User: What is the target, and what is its binding site like?

Model: It is a YlxR domain-containing protein from Bacillota, possibly just one domain of it. The site spans strands, loops and helices and is rich in arginine and lysine, with some nonpolar side chains among them.

User: Here are the sequences.

Target: MARVKKIPLRMCVGCQEMHPKKEMLRVVRTPDGQILLDPTGKKSGRGAYVCRNVTCLQQAVKARRLERALGQPVSPEVLAALEAGVVS

Starting minibinder, 88 residues: SLEDELLFDVIEFVQNLVQQGGMASARNMRITVRQVRDEVLDLSNRNLRRVIRVTRRLIRENPGLSRRILRILREIIRIAREVIRRNQ

How do they meet?

Model: Nothing here is measured; all structures and effects on binding are a model's predictions. On binder helix 1, D9 and E12 form salt bridges with the target, while N16, Q19 and Q20 lie against target G47, R46 and A69. Binder M23, in a loop, nestles among target M11, V13, R65 and R68. On helix 2, N28 and Q35 hydrogen-bond to the target backbone. Each mutant is compared with the parent, the best design so far.

User: What does N16->D do in helix 1?

Model: The modelled interface is essentially unchanged, so the parent stays. Asparagine hydrogen-bonds to the backbone of target G47, which aspartate only grazes, and binder M23 loses contacts with target M11 and Q16. The bond to G47 appears dispensable.

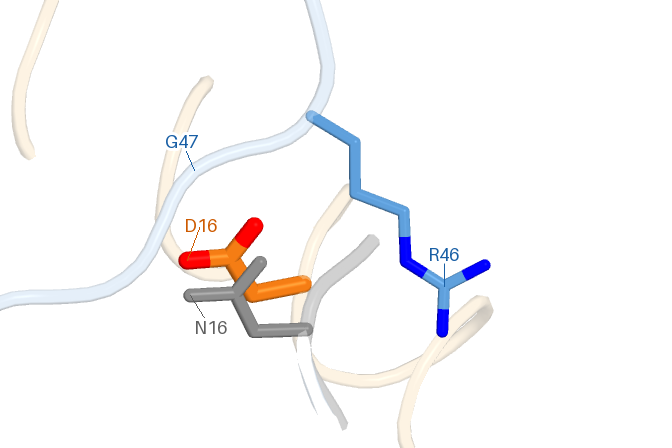
N16->D is shown with the old side chain in gray, the new one in orange, and target R46 and G47 in blue. Only one of the repeated predictions is pictured each time, with dashes for its possible hydrogen bonds; only those that persist from model to model count as bonds in the text.

User: And E39->Y, in helix 2?

Model: The modelled interface deteriorates sharply. Glutamate only brushes target P8, and the mutant has no reliable placement, so contacts do not explain the loss.

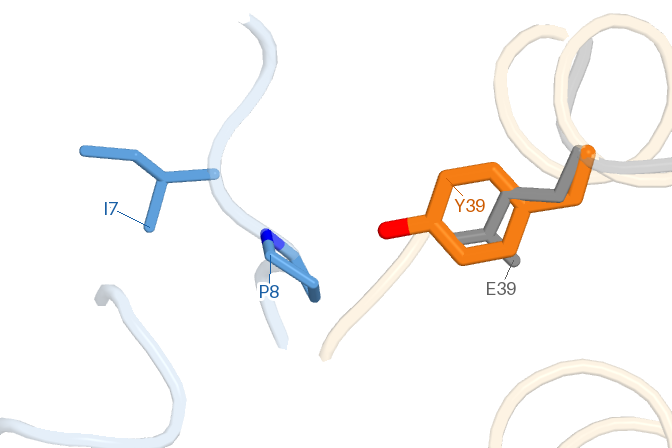
E39->Y is overlaid on the parent's pose beside target I7 and P8.

User: What about Q20->H, in helix 1?

Model: The modelled interface deteriorates. Glutamine rests against target A69, whereas the histidine mutant's position is uncertain. A ring may fit less well than a long, flexible amide.

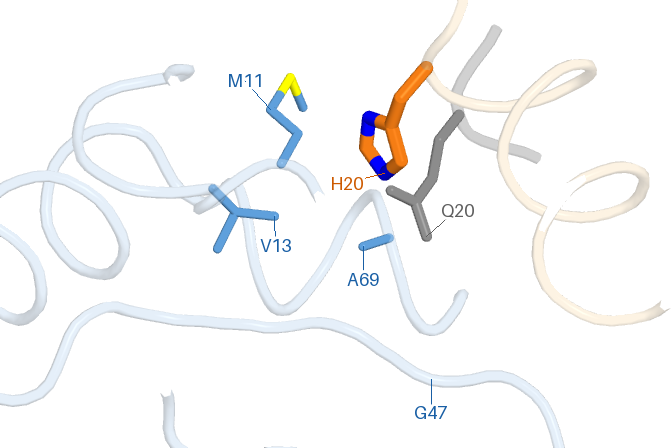
Q20->H is shown with target M11, V13, G47 and A69.

User: How does N16->H fare?

Model: With this swap the modelled interface deteriorates. Asparagine's bond to target G47 gives way to an ill-defined pose. Since aspartate is tolerated without that bond, histidine's bulk is the likelier problem.

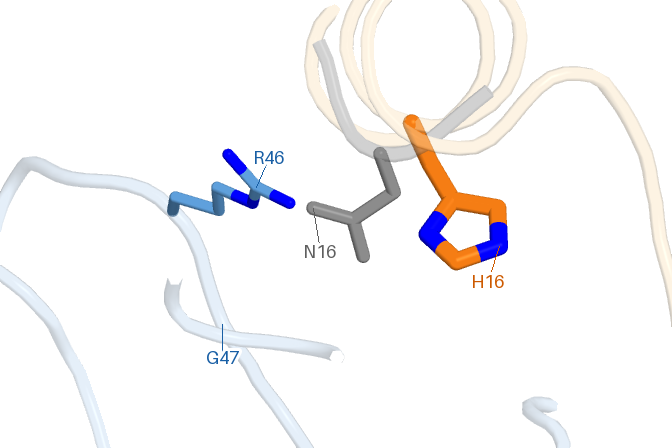
N16->H appears beside target R46 and G47.

User: What happens with E12->D, in helix 1?

Model: The modelled interface holds about level, and the swap is not kept. Glutamate forms salt bridges with target R10, K21 and R26 and hydrogen-bonds to Y49 and the G47 backbone. The shorter aspartate retains the links to R10, R26 and Y49, which may be enough. Binder F8 gains packing against target K42, while binder M23 loses contacts with target V13 and Q16.

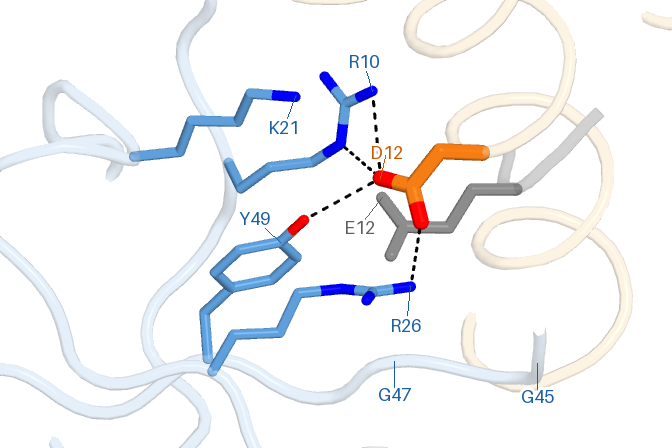
E12->D is shown among target R10, K21, R26, G47 and Y49.

User: And E12->G?

Model: The modelled interface deteriorates severely. Glycine has no side chain to replace glutamate's salt bridges, and no dependable pose emerges. It may also loosen the helix.

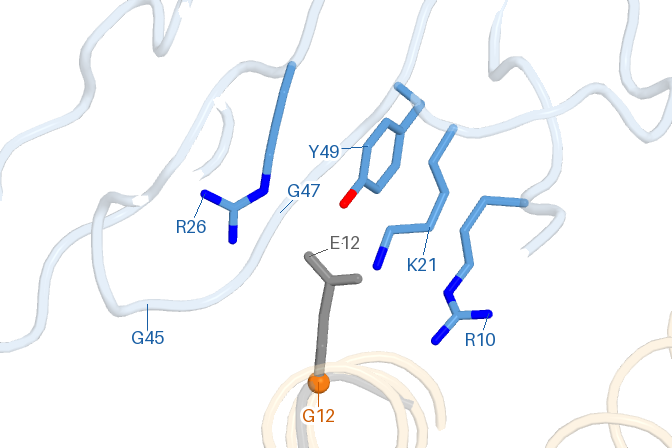
E12->G is superimposed on the parent's pose near target R10, K21, R26 and Y49.

User: What does Q20->N do?

Model: It makes the modelled interface deteriorate. Asparagine keeps the amide but is one carbon shorter than the glutamine touching target A69, and the mutant cannot be placed with confidence. Together with histidine, this suggests that glutamine's reach and flexibility matter.

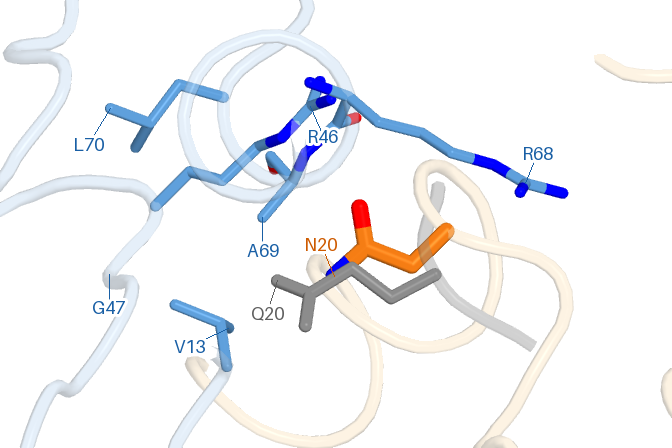
Q20->N is drawn with target V13, R46, G47 and A69.

User: How about E12->R?

Model: The modelled interface deteriorates greatly. A positive side chain replaces the acid that pairs with target R10, K21 and R26, and the pose becomes uncertain. Repulsion is plausible, and the three swaps here point to a need for negative charge.

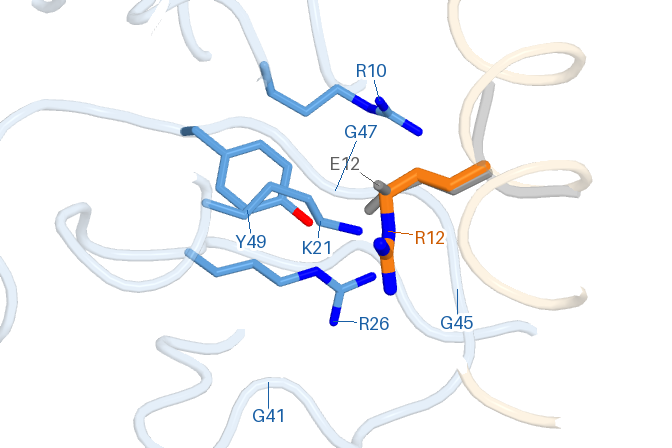
E12->R is laid onto the parent's pose among target R10, K21, R26 and Y49.

User: And E39->L?

Model: Here the modelled interface deteriorates, though less than with tyrosine. Leucine yields no trustworthy pose, and glutamate's faint contact with target P8 offers little explanation.

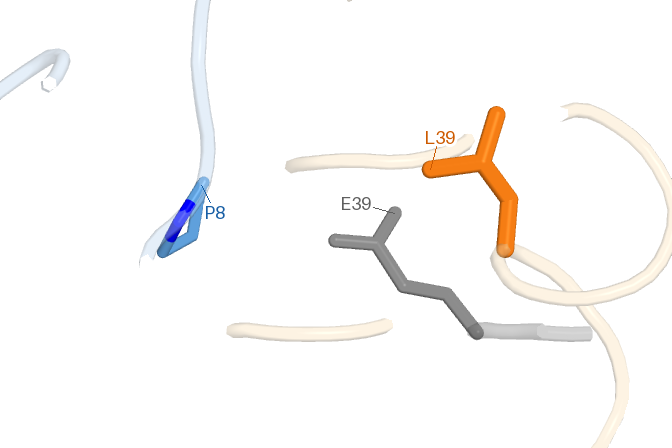
E39->L is overlaid on the parent's pose next to target P8.

User: What about I72->R, in helix 4?

Model: The modelled interface improves greatly, and this mutant becomes the parent. Neither residue makes steady contact with the target. Elsewhere, binder F13 and I31 gain packing against target R10 and M18, respectively. Three polar links disappear: binder D9's backbone hydrogen bond with target R10, binder E12's bridge to target K21, and binder N16's bond to target G47. The effect is presumably indirect, perhaps through how the helices settle, but the contacts do not establish a cause.

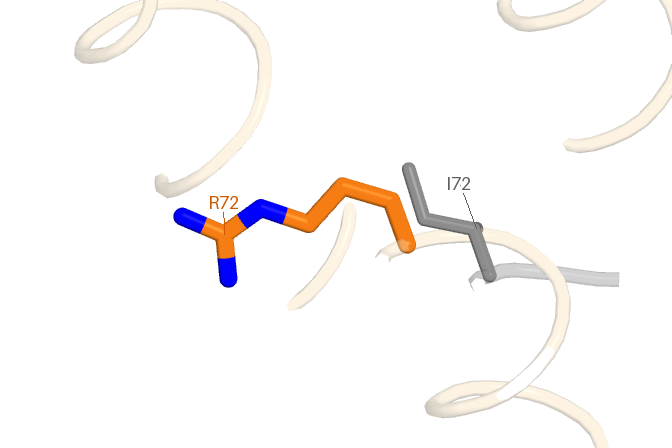
I72->R is shown with no target residue near enough to draw.

User: On that parent, what does Q19->E do in helix 1?

Model: The modelled interface deteriorates sharply. Glutamine lies against target R46 and hydrogen-bonds to it. Glutamate keeps the packing and forms a salt bridge, and binder D42 gains contact with target R3. These contacts look favorable and leave the loss unexplained, so a new salt bridge is no guarantee of a better prediction.

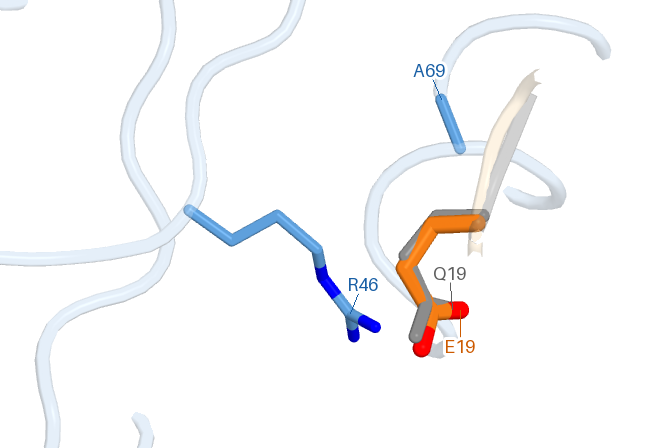
Q19->E appears with target R46 and A69.

User: And E39->F?

Model: The modelled interface deteriorates badly. Glutamate hardly reaches target P8, and the phenylalanine mutant has no clear pose. All three swaps here trade an acid for a more hydrophobic group, so its charge may help at a distance against this basic target, with aromatic bulk adding a penalty.

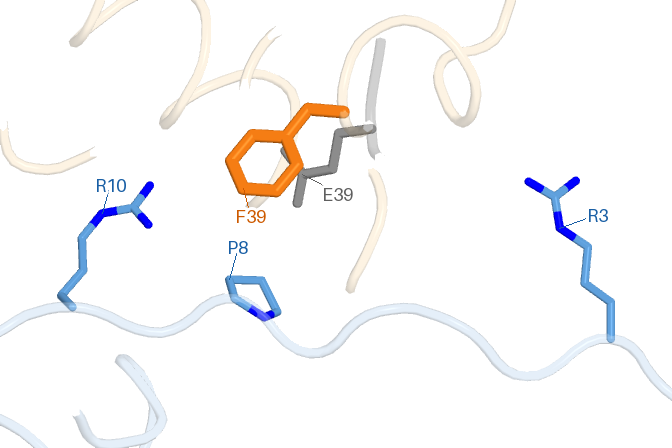
E39->F is shown near target R3, P8 and R10.

User: What happens with Q35->E, in helix 2?

Model: The modelled interface deteriorates steeply. Glutamine sits against target L9 and hydrogen-bonds to its backbone, while the mutant's placement is unreliable. Glutamate has the same length but lacks the amide NH2, suggesting that a hydrogen-bond donor is needed.

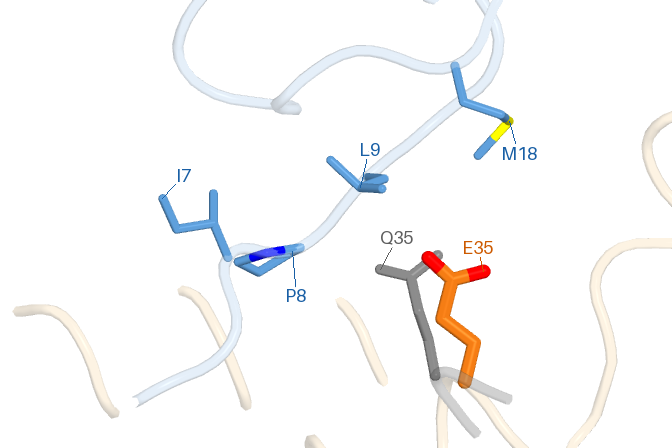
Q35->E is drawn with target I7, P8, L9 and M18.

User: And Q35->N?

Model: Again the modelled interface deteriorates severely. Asparagine keeps the donor, yet gives no dependable pose. It is probably too short to reach the backbone of target L9.

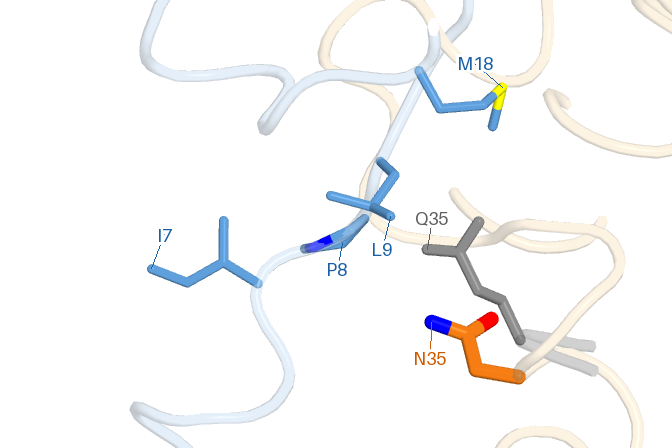
Q35->N is superimposed on the parent's pose by target I7, P8, L9 and M18.

User: How does Q19->F fare?

Model: The modelled interface improves, and the swap joins I72->R in the parent. Phenylalanine gives up the hydrogen bond to target R46 but still lies against it. Binder L6 gains packing and D9 a salt bridge with target K5, and binder M23 picks up target V13. An aromatic face can pair well with arginine, which may explain why it does better than either the amide or the acid.

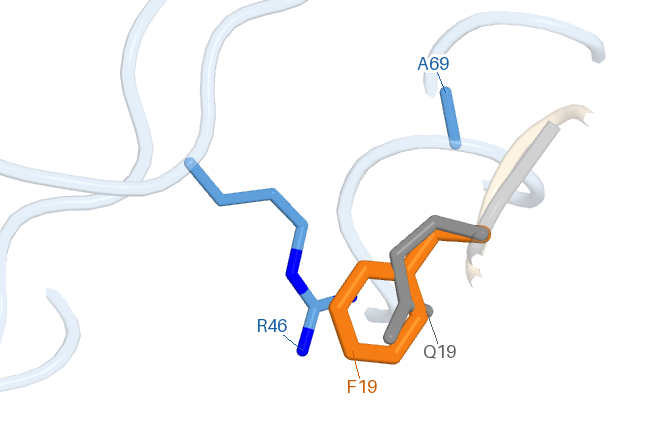
Q19->F is shown beside target R46 and A69.

User: What does Q35->N do with F19 in place?

Model: The modelled interface still deteriorates sharply. Glutamine's packing and hydrogen bond at target L9 again give way to an uncertain pose, so F19 does not seem to compensate for the shorter side chain.

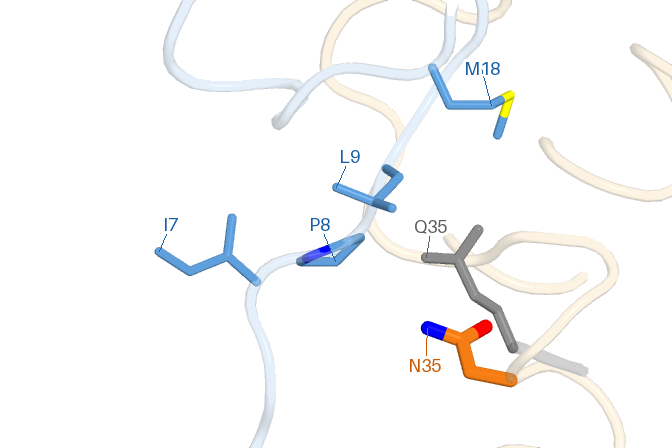
Q35->N is laid onto this parent's pose near target I7, P8, L9 and M18.

User: What about D42->Y, in helix 2?

Model: The modelled interface changes little, and the parent stays. Aspartate forms a salt bridge with target R3, which tyrosine merely skims. That bridge apparently contributes little.

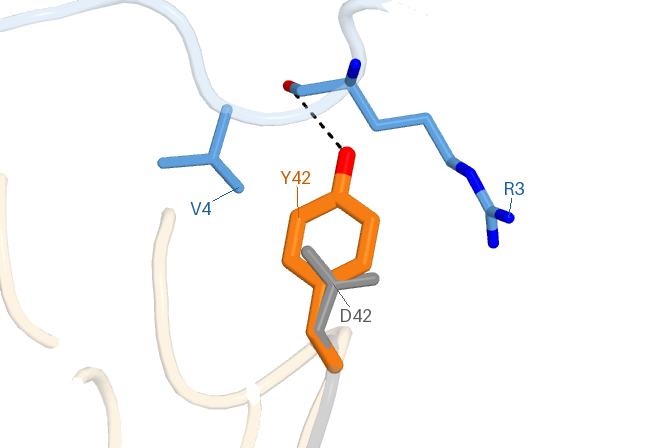
D42->Y appears with target R3 and V4.

User: And F13->E, in helix 1?

Model: The modelled interface stays about the same, so F13 is retained. Both side chains rest against target R10. Glutamate adds a salt bridge to it, while binder M23 loses contact with target V13, and these changes may offset each other.

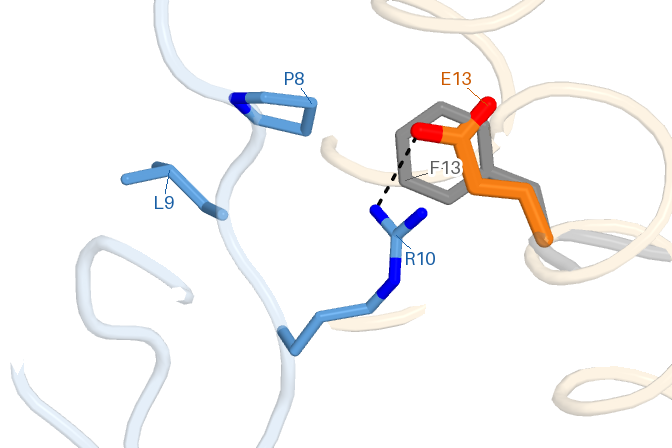
F13->E is drawn with target P8, L9 and R10.

User: Which design is best overall?

Model: The one carrying I72->R + Q19->F. Its modelled interface improves greatly over the start and is predicted with confidence.

Its sequence is: SLEDELLFDVIEFVQNLVFQGGMASARNMRITVRQVRDEVLDLSNRNLRRVIRVTRRLIRENPGLSRRILRRLREIIRIAREVIRRNQ

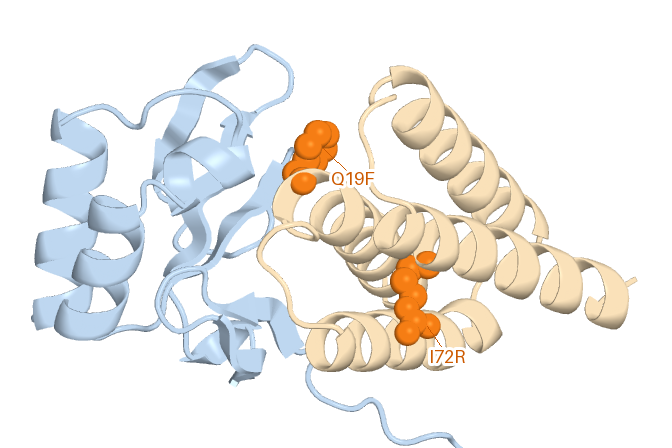
The whole complex shows the target in pale blue and the binder in pale orange, with binder F19 and R72 as orange spheres.

User: What does this target want from a binder?

Model: The predictions favor an acid at binder position 12, either glutamate or aspartate, facing target R10, R26 and Y49. They favor glutamine at 35 for the backbone of target L9, glutamine at 20 beside target G47 and A69, and phenylalanine at 19 against target R46. Arginine at binder position 72 and glutamate at 39 are also preferred, despite little or no direct contact. Binder F8, D9, M23 and N28 contribute further contacts, though no swap tests them.

The predictions argue against removing or reversing the charge at 12, shortening either glutamine, putting histidine at 16 or 20, and placing large hydrophobic residues at 39. Nor does this basic site welcome acids everywhere: they are tolerated at binder positions 13 and 16, but at 19 or 35 the modelled interface deteriorates sharply.